# Designing a minibinder for a Blastococcus thioredoxin

The target is a thiol-disulfide isomerase or thioredoxin from Blastococcus, possibly one domain of it.

Target sequence: MRRLLAGLTAAVLLSACAADTENPDGPVQMESTLSACPEQPGEPARGAALMPALAFDCPGGGTLDLSRAPGVPTVVNLWGSWCAPCREELPMFQELANSAGEQVHVIGVISKDGVPQAESFASDAGVVFPSAFDGEGELMAELGINVLPHTYFLDAGGALVHTQVGPVASADELRGLVAEHLGVQL

Starting binder sequence: MKSIEELFEENVREFFRQNGLDEDDYLFDLTSVDEDDDGYYFYFDLYNKKDGEPIGSYAFYSPKD

Folding the sequences together gives this model.
């Protein structure tokens, strides 16, 4: 006795949901090959010298908020697809990112550029480390710089402890700067 | 109206000023210029004047305004 329940219901079906995700009109979230930006603690950045209090979205996901502590010693590299010298050095920053793990974060800031151009440029350079997007170049303007590349070294609390003006010459030099200014031997 | 050379030299002087560099210690060489509808892309090399050693390659964008 007890049939039932059939529930046929079945219904279910369908699903649908699936699919379509349709079209987001935003900057197509596609397939950014850049990694997501790391989470930051809620504490403000502190130190004798600080980065400008700006925040940017990251094409790979997340944000970079320079008003907050990074939580981990961090190398911030400003670059753009139009910057040929940046193209020459980006692989060295990727090598640092690969060797550092969570001991040091490498984060780019895509400066005065478009997301598709920057992602194509990063893909051609073999770069997947996280980068924030600053299409208007607000960070350059607030830093008072007009030339790329520039790289900023932050301790875990957000203090700016070193500025590298211009390109690094080798991955070994870059690791040396990390050891000297951030105290992390790689 | 400023020439491309004047725009280049103004931006290089600003670069030296921004970084506290004395331009008398350096040589710089404009290696190429590209143009889009809104401005110019300048590429240059920097050298230490006393020994001629290369320091690096740099780029900047200057709007036409």
């Amino acid at each position: 006795m007890r049939r039932l329940l059939a529930g046929l219901t079945a219904a279910v079906l369908l699903s649908a949901c699936a699919a379509d995700t349709e079209n987001p009109d935003g900057p197509v979230q596609m397939e950014s090959t850049l990694s997501a930006c790391p989470e930051q603690p809620g504490e403000p950045a502190r130190g004798a010298a600080l980065m400008p209090a700006l925040a940017f979205d990251c094409p790979g996901g997340g944000t970079l908020d320079l008003s907050r502590a990074p939580g981990v010693p961090t190398v911030v590299n400003l670059w753009g697809s139009w910057c040929a010298p940046c193209r020459e050095e980006l692989p060295m920053f990727q090598e640092l990112a690969n060797s550092a793990g969570e001991q040091v974060h490498v984060i780019g800031v895509i400066s005065k550029d478009g997301v598709p151009q920057a992602e194509s440029f990063a893909s051609d350079a073999g770069v997947v480390f996280p980068s924030a997007f600053d299409g208007e170049g607000e960070l350059m303007a607030e830093l008072g710089i007009n030339v790329l590349p520039h790289t900023y070294f932050l301790d875990a609390g957000g203090a700016l402890v070193h500025t590298q003006v211009g390109p690094v010459a080798s991955a070994d030099e870059l690791r040396g700067l990390v050891a000297e200014h951030l105290g992390v031997q790689l | 109206m400023k020439s491309i050379e004047e725009l280049f030299e103004e931006n290089v002087r600003e670069f030296f000023r921004q970084n506290g560099l004395d331009e008398d210690d350096y040589l710089f060489d404009l290696t190429s210029v590209d143009e889009d509808d809104d401005g110019y892309y300048f590429y240059f090399d920097l050298y230490n004047k006393k020994d001629g050693e290369p320091i690096g390659s740099y780029a900047f964008y200057s709007p036409k305004d």

All structures and binding changes here are computed predictions, not measurements.

## Variant 1

Q: If we make p.Phe15His and p.Asn19Tyr, do we lose predicted affinity?

A: No, it is about the same, and the starting design remains the parent. In the binder's first helix, Phe15 lies against target Val147 and Val165, whereas His15 touches target Ile145 and hydrogen-bonds to the Asn146 backbone. Tyr19 keeps Asn19's contact with target Val165 and adds a hydrogen bond to His150. Binder Asn11 and Gln18 each lose a hydrogen bond, so gains and losses may cancel.

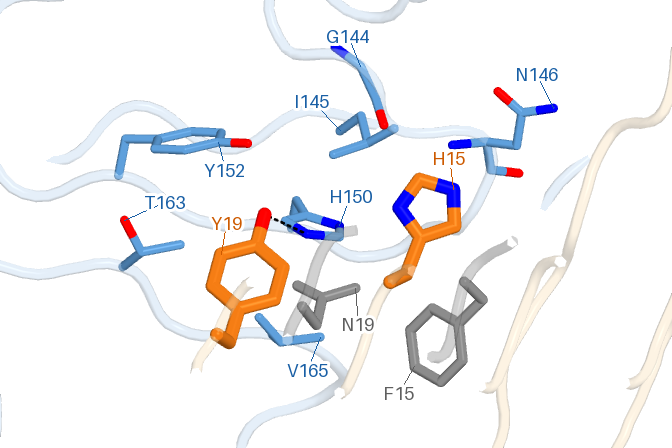
The p.Asn19Tyr and p.Phe15His sites near target Ile145, Asn146, His150 and Val165, with old side chains gray, new ones orange and target residues blue. Each close-up shows one of several predicted models, with close polar atoms joined by dashes; some don't hold up in repeat predictions, and the text doesn't count them.

## Variant 2

Q: Is the target predicted to be bound less tightly after p.Tyr41Arg and p.Phe44His?

A: Yes, far less tightly, so the parent stays. Both positions lie in the binder's second strand, where Tyr41 rests against target Trp82 and Phe44 against Val147. The variant cannot be placed reliably, leaving its contacts unknown. More polar side chains may suit these nonpolar partners poorly.

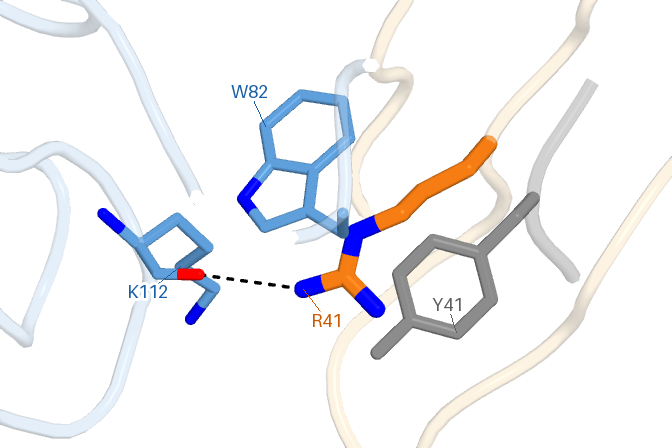
The p.Tyr41Arg site with target Trp82 and Lys112.

## Variant 3

Q: Do p.Phe15Trp and p.Tyr43Asn make this a better binder in the prediction?

A: Yes, they do, and this variant becomes the parent. Trp15 retains target Val147 but loses Val165. In the second strand, Tyr43 covers target Ala84 and Pro85 and hydrogen-bonds to the Trp82 backbone; the smaller Asn43 bonds to the backbones of both Trp82 and Ala84. An amide plausibly suits this exposed loop backbone, though either mutation could supply the gain.

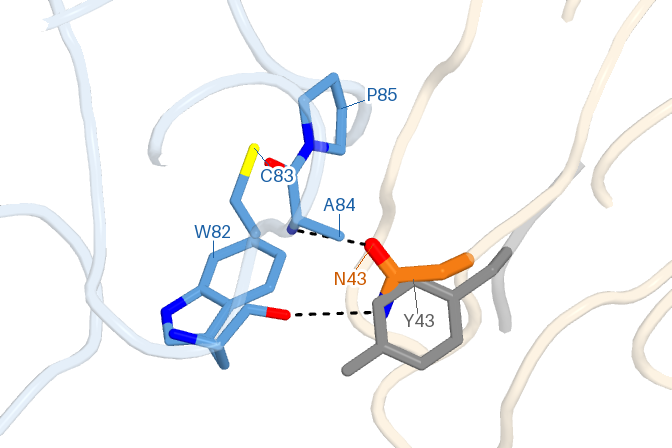
The p.Tyr43Asn site beside target Trp82, Cys83, Ala84 and Pro85.

## Variant 4

Q: Is the variant with p.Asn19Gly and p.Tyr61Arg expected to bind more tightly than the parent?

A: No, less tightly, and it is set aside. Gly19 gives up a faint contact with target Val165 and may loosen the helix. In the third strand, Tyr61 touches target Lys112 and pairs backbone to backbone with Asn146. Arg61 reaches target Trp82 but loses that pairing, and it brings a positive charge near Lys112, which may be unfavorable.

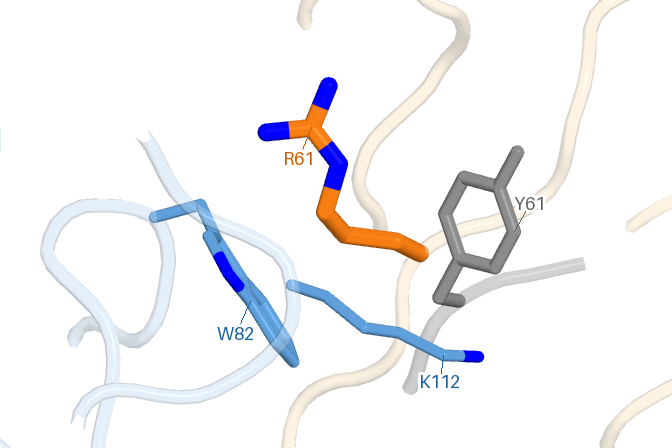
The p.Tyr61Arg site with target Trp82 and Lys112.

## Variant 5

Q: If we make p.Tyr58Leu and p.Tyr61Gln, do we lose predicted affinity?

A: Yes, it falls, so neither is kept. Tyr58, in the third strand, spans target Val147, Gly166 and Pro167, while the shorter Leu58 misses Pro167. Gln61 touches target Trp82 and hydrogen-bonds to the Lys112 backbone. As with Arg61, however, the pairing with target Asn146 disappears, as does binder Asn43's bond to Trp82. A flexible polar side chain may hold this strand less well than a ring.

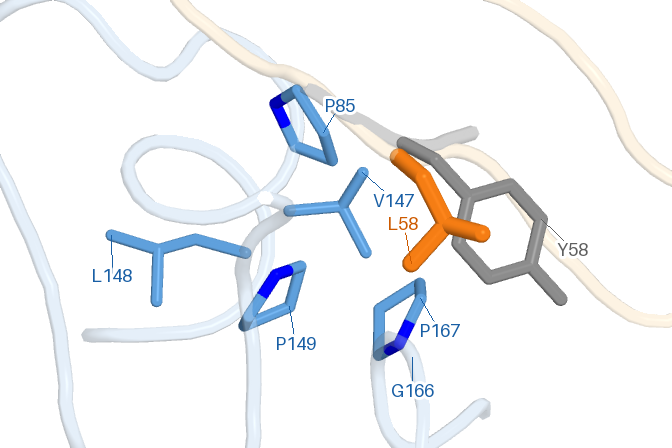
The p.Tyr58Leu site near target Val147, Gly166 and Pro167.

## Variant 6

Q: Is the target predicted to be bound less tightly after p.Tyr41Asn and p.Ser57Gly?

A: Yes, less tightly, and the parent is unchanged. Asn41 still meets target Trp82, but offers less surface than tyrosine. Ser57, in the third strand, sits against target Pro85, whereas Gly57 only grazes Pro85, Pro149 and Pro167. Thinner packing and a more flexible strand may outweigh the hydrogen bonds that binder Asn11 and Gln18 regain.

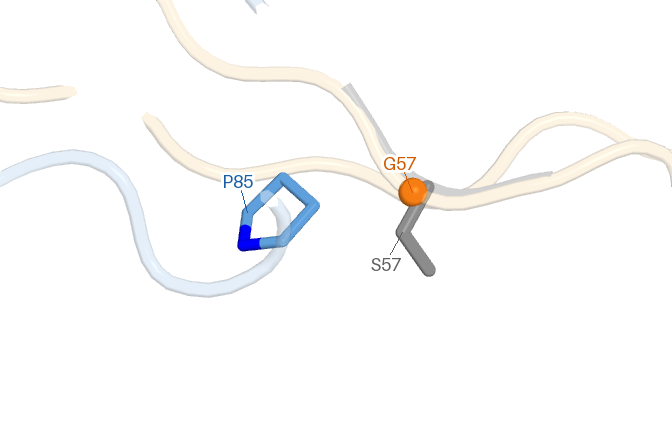
The p.Ser57Gly site beside target Pro85.

## Variant 7

Q: Do p.Ser3Thr, p.Trp15His, p.Ser57Ala and p.Tyr61Phe improve predicted binding?

A: Yes, they do, and all four are carried forward. Loop position 3 stays off the interface, and His15 only brushes target Val147, which Trp15 contacts firmly. Ala57 keeps serine's contact with target Pro85. Phe61 preserves the contacts with target Lys112 and Asn146 and adds Trp82, while binder Asp38 gains a salt bridge to Lys112. Dropping the hydroxyls at 57 and 61 may suit the nonpolar rings opposite, but the mutations' effects cannot be separated.

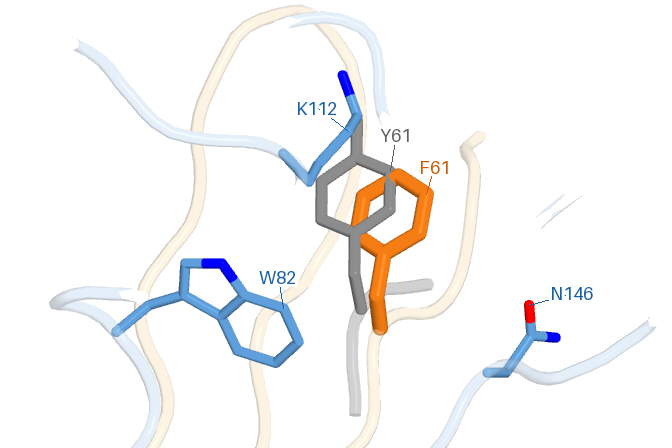
The p.Tyr61Phe site with target Trp82, Lys112 and Asn146.

## Variant 8

Q: Is the variant with p.His15Phe and p.Arg17Asp expected to bind more tightly than the parent?

A: No, less tightly, so it is dropped. Phe15 makes firmer contact with target Val147 than His15 does, and helix position 17 has no lasting target contact with either side chain. Although the helix gains hydrogen bonds to the target, binder Asp38 loses its salt bridge to target Lys112. That loss or the charge reversal at 17 could be responsible.

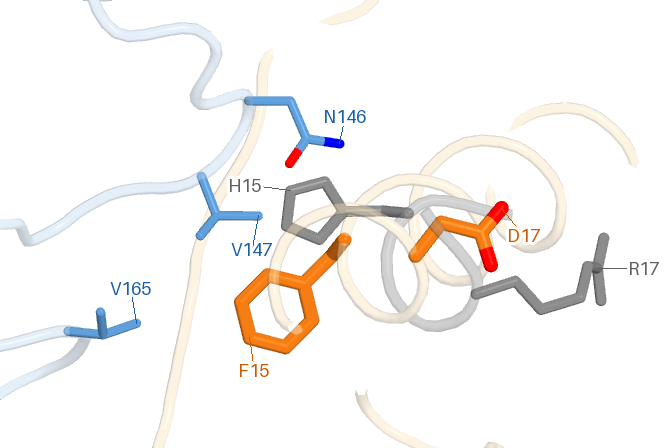
The p.His15Phe and p.Arg17Asp sites, shown with target Asn146, Val147 and Val165.

## Variant 9

Q: If we make p.Gly39Asp and p.Pro54Phe, do we lose predicted affinity?

A: No, we gain it, and this is the new parent. Gly39, in the second strand, makes no lasting contact, but Asp39 takes over from binder Asp38 in the salt bridge to target Lys112. Binder Phe61 also gains contact with target Met140 and Asn146. Loop position 54 stays off the interface. A better-placed negative charge is a plausible explanation, though Phe54 could act indirectly.

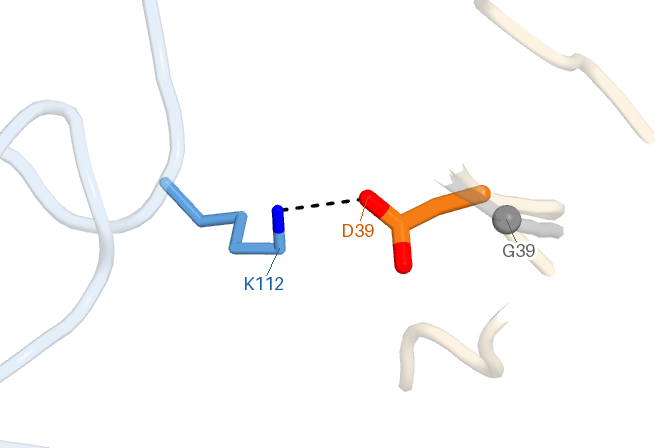
The p.Gly39Asp site beside target Lys112.

## Variant 10

Q: Is the target predicted to be bound less tightly after p.Asp39Glu and p.Tyr41Val?

A: Yes, much less tightly, and both are discarded. No dependable binding arrangement emerges. Glutamate keeps the charge that Asp39 presents to target Lys112 but lengthens its reach, and valine removes the ring that meets target Trp82. Predicted binding has fallen with each replacement of Tyr41 so far, which suggests the ring matters, although a second mutation is present each time.

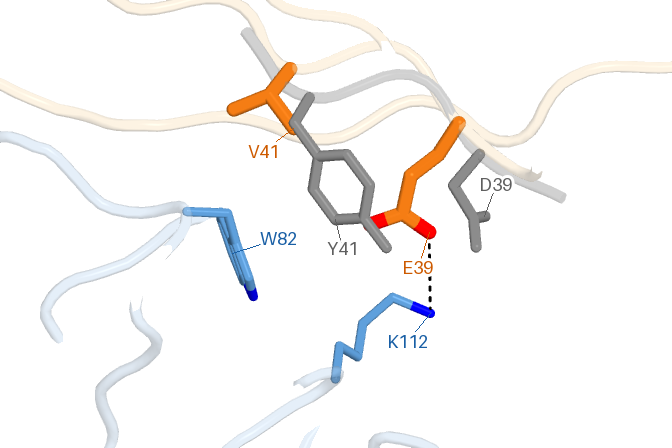
The p.Tyr41Val and p.Asp39Glu sites with target Trp82 and Lys112.

## Variant 11

Q: Do p.His15Val, p.Asn19His, p.Asp39Trp and p.Ala59Trp make this a better binder in the prediction?

A: No, a far worse one, with no trustworthy placement, so the parent stays. In the parent, His15 touches target Val147, Asn19 grazes Val165 and Asp39 pairs with Lys112. Ala59, in the third strand, nestles against target Trp82 and Cys83 while its backbone bonds with Leu148. Tryptophan probably crowds that spot, and Trp39 cannot form a salt bridge, but any of the four could contribute.

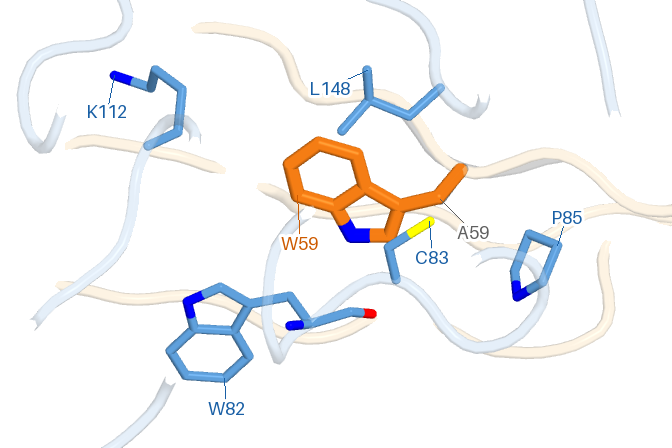
The p.Ala59Trp site among target Trp82, Cys83, Pro85 and Leu148.

## Variant 12

Q: Is the variant with p.Ala59Val and p.Phe61Leu expected to bind more tightly than the parent?

A: No, far less tightly, and it is not kept. Val59 retains alanine's contacts and adds target Pro85. Leu61 keeps the backbone pairing with target Asn146 but loses Phe61's packing with Met140 and Asn146, along with a further hydrogen bond to Asn146. Binder Asn43 also loses its bonds to the target's Trp82 and Ala84 backbones. Valine may wedge that loop away, and leucine may underfill the space the ring occupies.

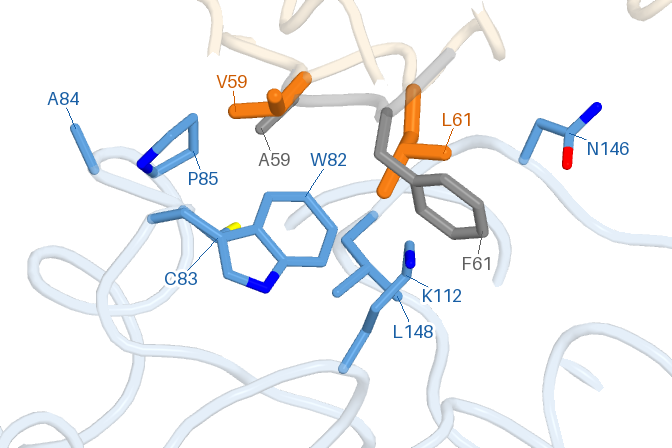
The p.Ala59Val and p.Phe61Leu sites near target Trp82, Cys83, Pro85, Asn146 and Leu148.

## Variant 13

Q: If we make p.Leu7Ile and p.His15Phe, do we lose predicted affinity?

A: No, we gain it, and both join the parent. Helix position 7 has no lasting target contact before or after. His15 reaches only target Val147, whereas Phe15 also covers Val165, a natural match for a nonpolar ring. The same mutation in variant 8 does not reach Val165 and accompanies a predicted loss, so its value seems to depend on the rest of the binder.

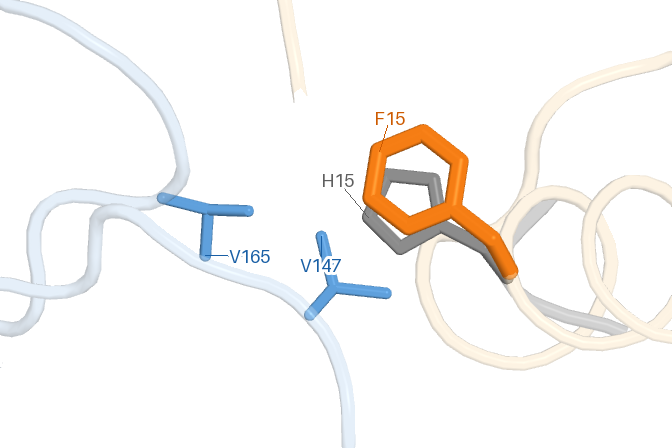
The p.His15Phe site with target Val147 and Val165.

## Variant 14

Q: Is the target predicted to be bound less tightly after p.Gln18Arg, p.Tyr41Ile, p.Ala59Tyr and p.Phe61Met?

A: Yes, far less tightly, so the parent stands. The variant's position on the target is too uncertain to read contacts from. It replaces Gln18, which hydrogen-bonds to the target's Gly144 backbone, removes both rings that meet target Trp82, and puts a bulky residue at 59 beside target Cys83. Crowding and lost aromatic packing would fit the earlier results, though no single cause is isolated.

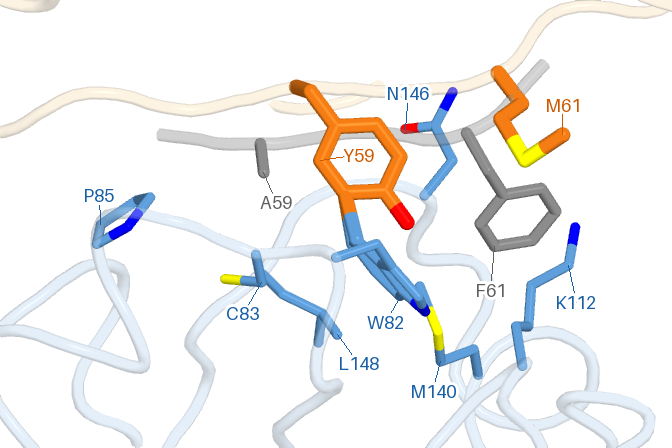
The p.Ala59Tyr and p.Phe61Met sites near target Trp82, Cys83, Met140 and Asn146.

## Variant 15

Q: Do p.Phe44Ile and p.Tyr58Phe improve predicted binding?

A: No, they worsen it, and neither is kept. In this parent Phe44 has no lasting target contact, and Ile44 has none either. Phe58 keeps tyrosine's contacts with target Val147 and Gly166 and adds Pro167. The contacts do not explain the loss; a change within the binder's own fold is one possibility.

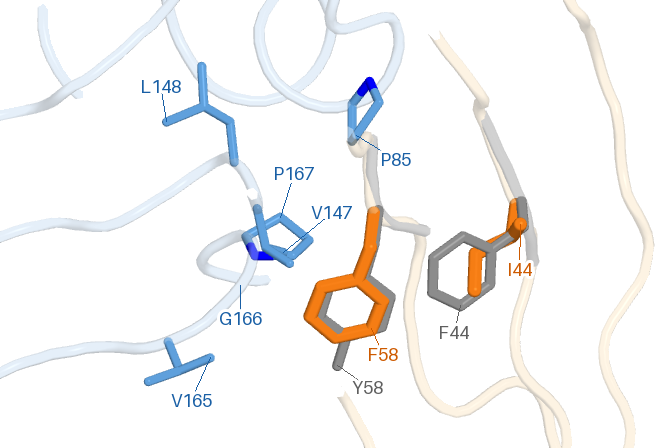
The p.Tyr58Phe and p.Phe44Ile sites, shown with target Val147, Gly166 and Pro167.

## Variant 16

Q: Is the variant with p.Glu9Arg and p.Gly56Thr expected to bind more tightly than the parent?

A: Yes, more tightly, and it becomes the parent. Helix position 9 stays off the interface, and Thr56 adds only a glancing contact with target Pro167 where glycine has none. So small a contact explains little. Threonine favors strands more than glycine does, so it may steady the binder's third strand.

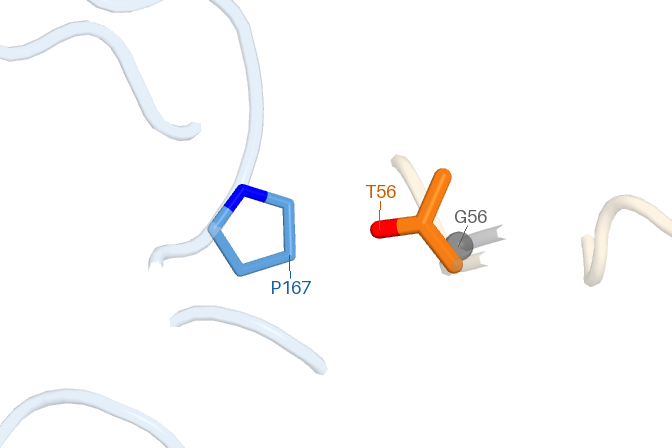
The p.Gly56Thr site near target Pro167.

## Variant 17

Q: If we make p.Phe8Ile and p.Asn11Gln, do we lose predicted affinity?

A: Yes, it falls, and the parent is retained. In the helix, position 8 has no lasting target contact either way, and Gln11 keeps Asn11's hydrogen bond to target Asn146. Binder Phe60 loses contact with target Asn146, while binder Asn43 gains contact with Ala84. These modest shifts leave the cause unclear.

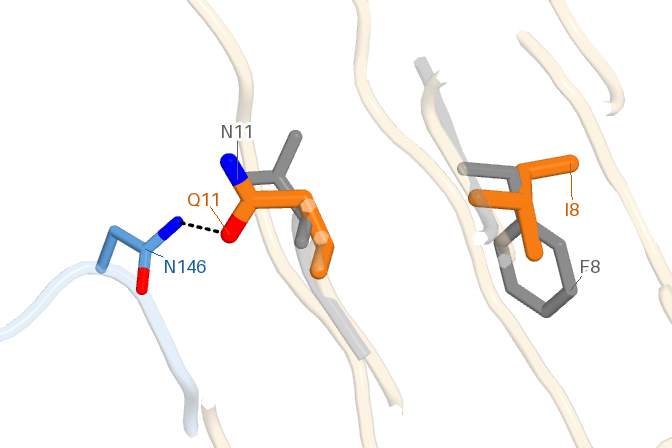
The p.Asn11Gln and p.Phe8Ile sites, shown with target Asn146.

## What this target wants from a binder

The best design is variant 16, whose confidently modelled interface is predicted to bind far better than the starting design.

Final binder sequence: MKTIEEIFRENVREFFRQNGLDEDDYLFDLTSVDEDDDDYYFNFDLYNKKDGEFITAYAFFSPKD

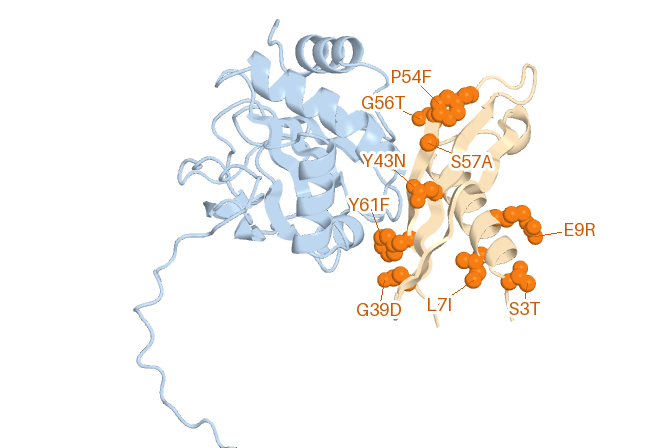
The whole final complex, with the target pale blue, the binder pale orange and side chains that differ from the start as orange spheres.

The predictions favor a binder strand that pairs with the target's backbone, through binder Ala59 to Leu148 and binder Phe61 to Asn146. Position 59 appears to need a small side chain against target Trp82 and Cys83, while 61 does best with a nonpolar ring reaching Trp82, Lys112 and Met140. Along the same strand, Ala57 meets target Pro85, and Tyr58 and Phe60 cover target Val147.

Around this core, the favored design has Tyr41 against target Trp82, Asp39 opposite Lys112, and the amide of Asn43 bonding to the Trp82 and Ala84 backbones. From the helix, Phe15 covers target Val147 and Val165, though position 15 tolerates other rings, and Asn11 hydrogen-bonds to target Asn146.

The predictions disfavor anything larger than alanine at 59, losing the ring at 41 or 61, replacing Asp39, Phe44 or Tyr58, and glycine at 19 or 57. Every variant combines mutations, so these preferences are inferred from patterns, and the repeated ones at 41, 59 and 61 have the most support.